# Mutations at the interface of an antibody Fv and a DUF503 protein

The target was a DUF503 domain-containing protein from Anaerolineaceae, or possibly one domain of it. The site lay mainly on its β-strands, with neighbouring loops and a helix also contributing.

Target sequence: MPTIGLLVIHIHLPHSLSLKQKRSLLKSLLNRLRKEFNISVAEIGLNDHWQESLIACAVVCNDCAFATHSLQKVHTFIENQFPNLPILDHRIECF

Starting Fv: VH: QVQLLESGAVLARPGTSVKISCKASGFTFTNYLMHWVKQRPGQGLEWIGGNSARNGKTMYDPKFQGRVTITADTSTSTVFMELSSLRSEDTAVYYCARTSILYFAYWGQGTLVTVSS VL: DIQMTQSPSSLSASVGDRVTITCKASQDISKLLSWYQQKPEKAPKSLIYYADTLVDGVPSRFSGSGSGTDYTLTISSLQPEDFATYYCLQFYGYPLTFGGGTKVEIK

Modelled complex:
Amino acid sequence: MPTIGLLVIHIHLPHSLSLKQKRSLLKSLLNRLRKEFNISVAEIGLNDHWQESLIACAVVCNDCAFATHSLQKVHTFIENQFPNLPILDHRIECF
Amino acid sequence: QVQLLESGAVLARPGTSVKISCKASGFTFTNYLMHWVKQRPGQGLEWIGGNSARNGKTMYDPKFQGRVTITADTSTSTVFMELSSLRSEDTAVYYCARTSILYFAYWGQGTLVTVSS
Amino acid sequence: DIQMTQSPSSLSASVGDRVTITCKASQDISKLLSWYQQKPEKAPKSLIYYADTLVDGVPSRFSGSGSGTDYTLTISSLQPEDFATYYCLQFYGYPLTFGGGTKVEIK
């Protein structure tokens, strides 16, 4: 049976001085994630906050353990490649 | 399994300070926000502030700004709340709580702080 | 600050009744609202997050709904163990703010 894995991350953007700068930083992050992973990704909350964001990443798999492992790699990738965008909180779920 | 274990009840005099703790286990301490919530006897819940152990970001309710300090010790996975210049209205149960994306998924058992002369 | 007006402040109901509790935010909070149950001398327990998502292990008689400024917690068939005080919390903006609470008493 198909499984949808969902990763939600709460990101801090301490160097953003405006919504315009936030959007630019997020665009770079989201584009990089789409290139590196076979996932769907979008900002899903805190859209009007210029120094915080909620980002969701989704993956389709046939096994929840595999989906979870794949999404943990996304979390680790962000930590390693975007240290200027610290992750404050995250949650992974399967459906 | 996630556990939040708070320090024991405190009896304090007005004008002094108290520091209470919340020891976390069962999760990677730096991956989550930790918060403190106040409840006076017979009253509702009131958010005090929060802390991220990852980058040291703190947030405080303005009503407590200047009197409250929230810190974390990653080596012991413990978050602390220090409240100074104690008043009688500071008599309350203080809960620590851990978030799971913008809600308080786990709570400590509560620490009673009693301020009396 | 975002004010959360929770109503009613208390209610009495019989086992089996449908109970509805509301929270109204002073501004749009984009469904960043959670519901908590607190029994006397116990820590709060989370029920619902993101306005309508049930926390694992919470009975299905609990449900949440709403968007914008208006949010509702519903207990479809009240049980004796549901005697408690219920709180909403907005997590849209700092400071985080709770509703004033609703005490549910079983007749």

All structures and effects on binding were computed, and none was measured. Numbering is sequential along each chain and follows no antibody scheme. Binder residues are marked VH or VL; unmarked residues belong to the target. Each variant was made from, and compared with, the best design so far, called the incumbent.

## CDR-H3 and CDR-L3

The first variant combined VH I101H with VL Y92H. VH I101, in CDR-H3, lay against the target strands at V8, I9, L54, D89, H90 and R91 and made a backbone hydrogen bond to D89. VL Y92, in CDR-L3, made one to H49. Predicted affinity was far lower, and no reliable complex emerged. A polar imidazole may have suited the isoleucine's partly hydrophobic site poorly, although either mutation could have been responsible.

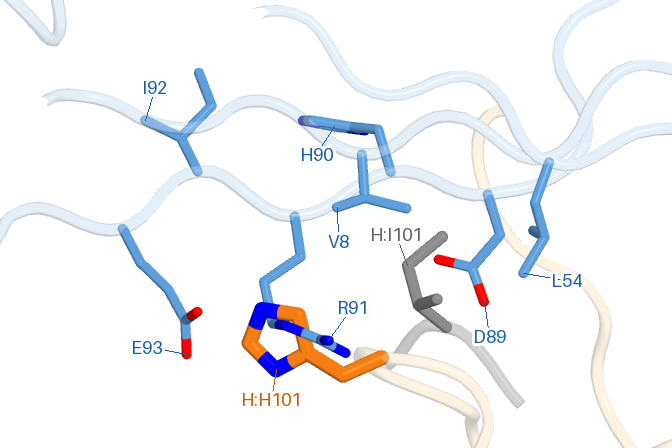
VH I101H overlaid on the incumbent's pose, with the old side chain gray, the new one orange and target residues, including V8, L54 and D89, blue. Each close-up shows one of several predicted models, with close polar atoms joined by dashes; the discussion ignores those that don't recur across predictions.

VH S100K/I101N replaced the same isoleucine together with the adjacent serine, which had a backbone hydrogen bond to R91. This variant was predicted to bind much more weakly and could not be placed with confidence. Lost hydrophobic packing and a new positive charge near R91 were both plausible causes.

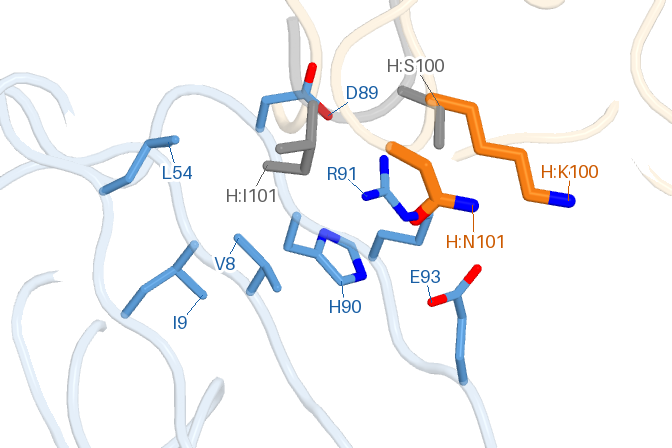
VH S100K/I101N overlaid on the incumbent's pose near V8, L54, D89 and R91.

VL Y92F removed only the hydroxyl from the residue bonded to H49. The modelled interaction became far weaker, with no dependable pose. The contacts did not explain this, since phenylalanine can form the same backbone bond.

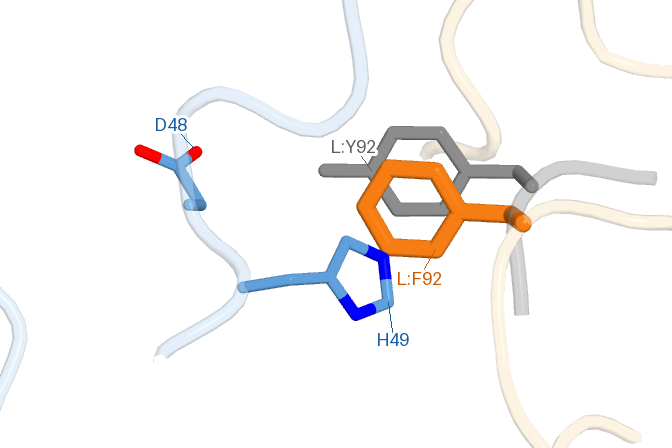
VL Y92F beside target residues D48 and H49.

## CDR-H1 and CDR-H2

In VH N31G/R54K, the original CDR-H1 asparagine had rested on H90, and the CDR-H2 arginine had formed a salt bridge with E79 in the target helix. Predicted affinity was much higher, and the variant became the incumbent. VH K54 kept the salt bridge, VH G31 only brushed the stretch from I87 to H90, and VH Y32 gained packing against D89. Glycine may have let the loop settle against the strand, but its contribution could not be separated from that of the lysine.

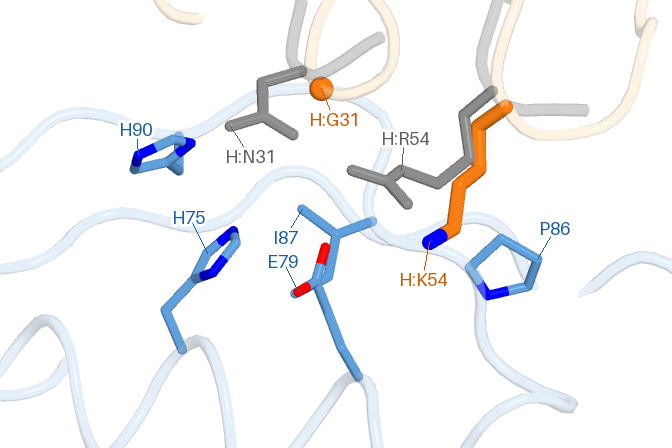
VH N31G/R54K with target residues including E79, I87 and H90.

## The target strands and the loops facing them

VH Y32F/I101H altered the tyrosine now touching D89 and H90, along with the isoleucine lying over V8, I9 and L54. The pair was predicted to be severely damaging, and the binding orientation was uncertain. Its resemblance to the first variant cast suspicion on the histidine, without isolating it.

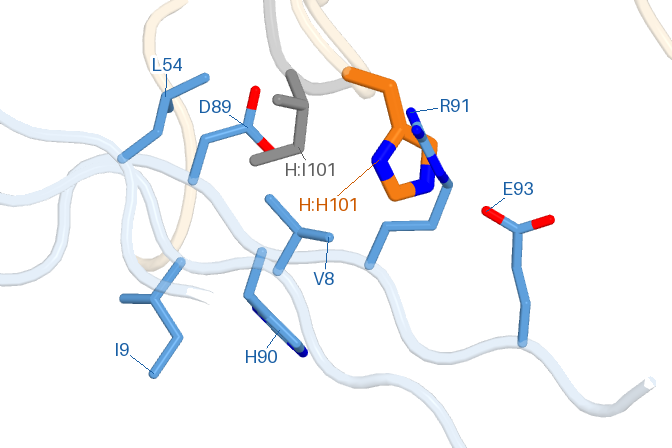
VH I101H overlaid on the incumbent's pose among V8, I9, L54 and D89.

VH I101E put an acid at that same strand contact and was paired with VL Y94R, at a CDR-L3 tyrosine that had grazed E52. The variant underperformed greatly in silico and gave no credible complex. Burying a carboxylate beside hydrophobic residues and D89 was probably costly, while the arginine's role remained unknown.

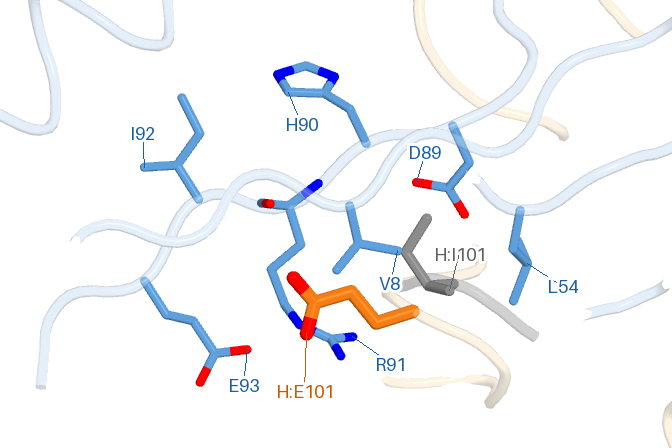
VH I101E overlaid on the incumbent's pose near V8, L54, D89 and R91.

VH I101F, made alone, exchanged the branched side chain over V8, I9 and L54 for an aromatic ring. Predicted affinity was far lower, and the Fv had no well-defined placement. Hydrophobicity was apparently insufficient here, suggesting that size and shape also mattered.

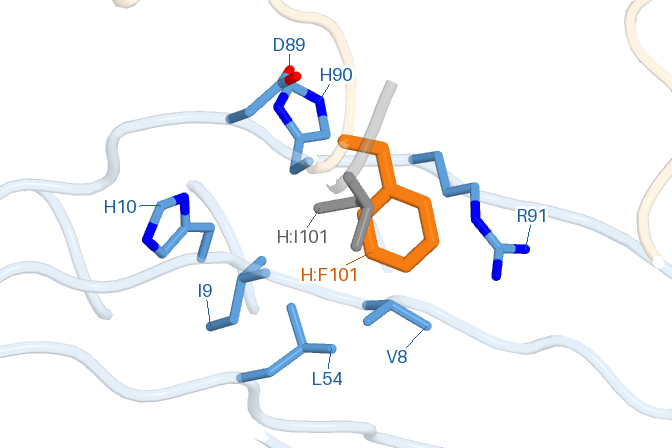
VH I101F among target residues including V8, I9, H10 and L54.

VH S100P/I101L replaced the isoleucine on the strands with its isomer and substituted proline for the serine, which in this incumbent made both backbone and side-chain hydrogen bonds to R91. The modelled interaction was much weaker. VH L101 retained most of the packing and reached H10, but lost the R91 contact and the backbone bond to D89, while VH P100 only skimmed the target. Elsewhere, VL Y49 replaced VL Y50 as a partner of R91, and VH L102 lost contact with L46. Proline lacks an amide hydrogen and restricts the backbone, so it may have disrupted bonding along the strand, although leucine's different branching could also have contributed.

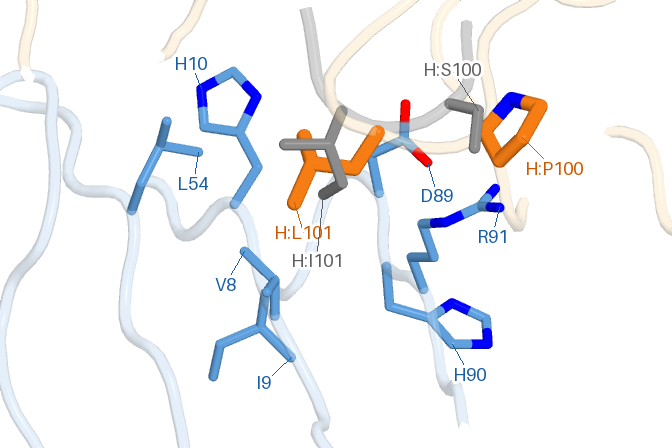
VH S100P/I101L with target residues including H10, L54, D89 and R91.

VH T99F introduced a ring where a CDR-H3 threonine had hydrogen-bonded to D89. The variant was predicted to bind far more weakly. The phenylalanine made only glancing contact with D89. Despite some new contacts elsewhere, the backbone pairing of VH L33 with L88 disappeared, as did hydrogen bonds from VH S100 to R91 and VH K57 to H12. The ring could not replace the hydroxyl, and its bulk probably shifted the surrounding interface.

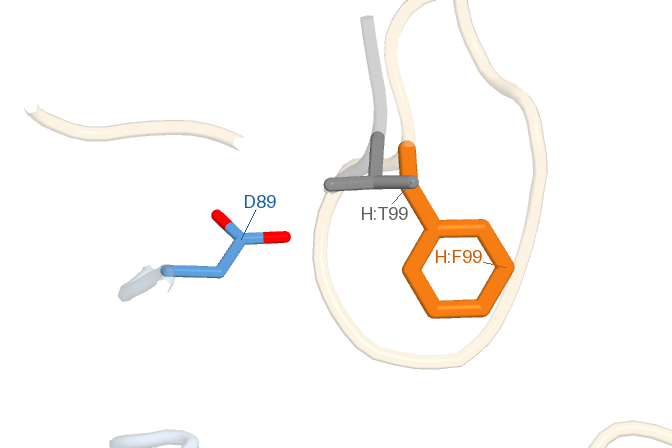
VH T99F next to target residue D89.

## CDR-H2 near H12 and E52

VH K57F replaced a lysine that had packed against H12, hydrogen-bonded to it and formed a salt bridge with E52. The mutation was predicted to be advantageous and was carried forward. The phenylalanine lay against H12, E52 and L88, and VH N55 gained contact with P86, although VH Y32 lost its packing on D89. A broad ring against histidine and leucine seemed to outweigh the lysine's polar bonds, which often contribute little when exposed to water.

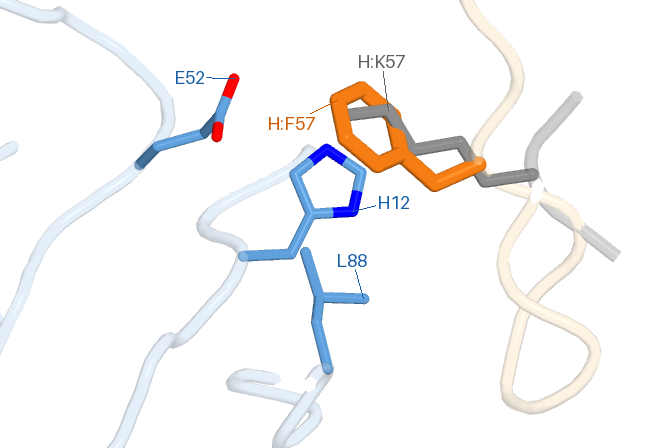
VH K57F with target residues H12, E52 and L88.

## Hydrogen bonds to R91 and the H49 loop

VH S100G removed the side chain of the serine bonded to R91. Predicted affinity was lower than the incumbent's. The backbone hydrogen bond survived, but the side-chain bond did not. That loss, perhaps with added loop flexibility, was the likely cost.

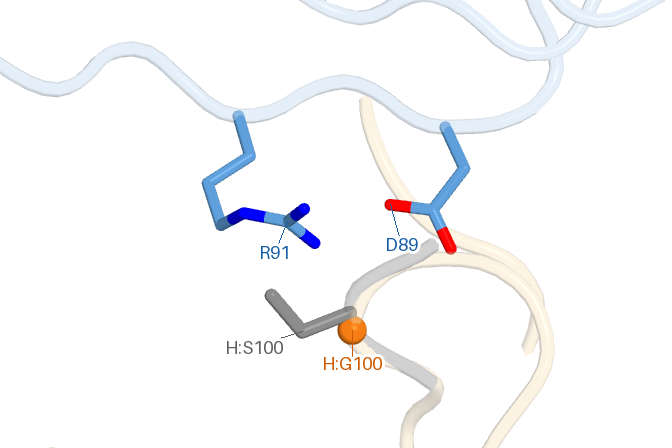
VH S100G beside target residues D89 and R91.

VL Y92I changed a tyrosine that by now hydrogen-bonded to D48 and leaned on H49, in addition to its backbone bond to H49. The mutation was predicted to be tolerated, with essentially unchanged affinity, and the incumbent was retained. Isoleucine kept only the backbone bond, suggesting that the tyrosine's other contacts were dispensable in this background. Why phenylalanine had fared so differently in the starting design remained unclear.

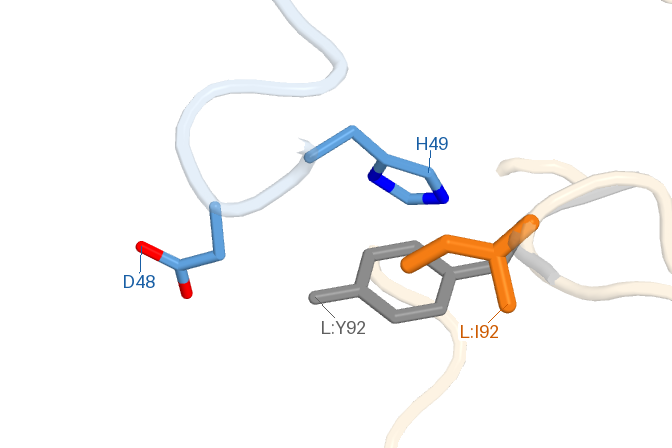
VL Y92I beside target residues D48 and H49.

## The segment from I87 to D89

VH S52F enlarged a CDR-H2 serine that had scarcely reached L88. The variant was predicted to bind more tightly and became the incumbent. The new ring packed against both I87 and L88, and VH Y32 regained its contact with D89, while VH N55 lost P86. The phenylalanine probably covered hydrophobic loop surface that serine was too small to use.

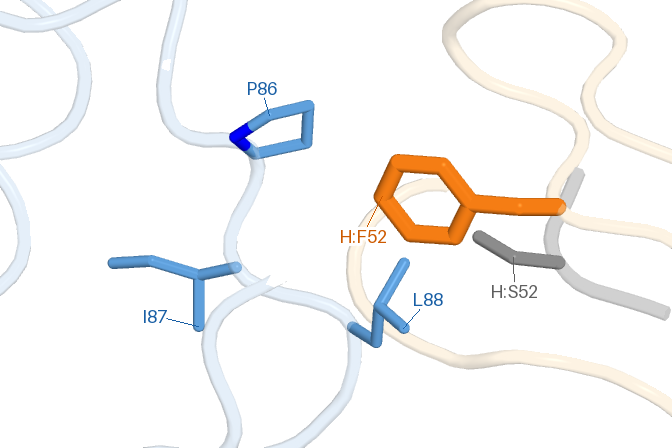
VH S52F with target residues P86, I87 and L88.

VH T99R placed a positive charge at the threonine hydrogen-bonded to D89. The modelled interaction became much weaker, and no trustworthy pose was obtained. Although arginine can pair with aspartate, this result and VH T99F together suggested little room for a large side chain.

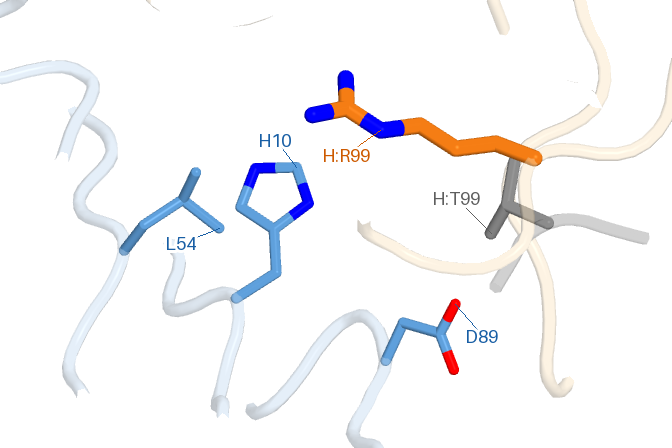
VH T99R near target residues H10, L54 and D89.

VH T99N/I101T changed both the threonine bonded to D89 and the isoleucine covering V8, I9 and L54. The variant underperformed by a wide margin in silico, leaving the complex unresolved. Threonine at VH 101 preserved β-branching but offered less nonpolar surface, and asparagine at VH 99 may have had unsuitable bonding geometry. Either could have accounted for the loss.

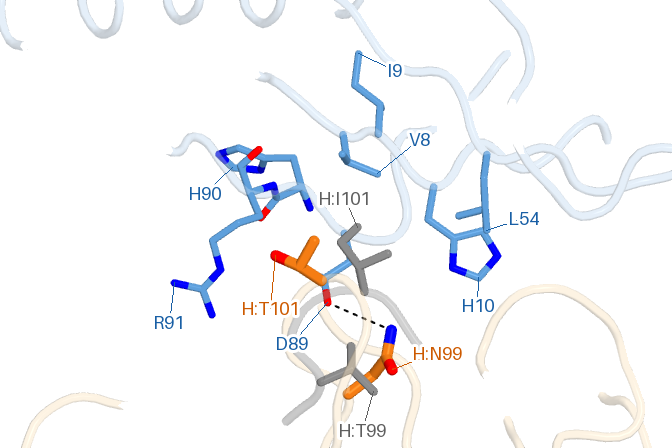
VH T99N/I101T among target residues including V8, I9, L54 and D89.

## The assembled interface

The best design overall carried VH N31G/S52F/R54K/K57F with an unchanged VL. Its predicted affinity was far higher than that of the starting Fv, and its interface was modelled with confidence.

Final Fv: VH: QVQLLESGAVLARPGTSVKISCKASGFTFTGYLMHWVKQRPGQGLEWIGGNFAKNGFTMYDPKFQGRVTITADTSTSTVFMELSSLRSEDTAVYYCARTSILYFAYWGQGTLVTVSS VL: DIQMTQSPSSLSASVGDRVTITCKASQDISKLLSWYQQKPEKAPKSLIYYADTLVDGVPSRFSGSGSGTDYTLTISSLQPEDFATYYCLQFYGYPLTFGGGTKVEIK

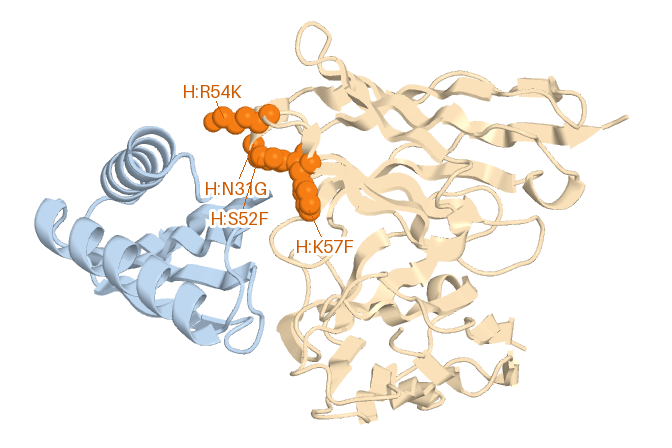
The whole final complex, with the target pale blue, the binder pale orange and side chains that differ from the start shown as orange spheres.

The predictions favored keeping the CDR-H3 core on the target strands: a small hydrogen-bonding threonine at VH 99 for D89, serine at VH 100 for R91, and isoleucine at VH 101 over V8, I9 and L54. Around it, VH L102 packed against H10, L46 and L54, VH L33 paired its backbone with L88, and VL Y50 bonded to R91. At VL 92, tyrosine and isoleucine both supported the backbone bond to H49.

The predicted gains came from CDR-H1 and CDR-H2, with aromatic rings at VH 52 against I87 and L88 and at VH 57 against H12. Glycine at VH 31 and lysine at VH 54, which preserved the E79 salt bridge, were favored as a pair. The predictions argued against bulk at VH 99, loss of the hydroxyl at VH 100 and, in the starting background, phenylalanine at VL 92. Every variant that replaced VH I101 was also strongly disfavored, although only phenylalanine was tested there alone.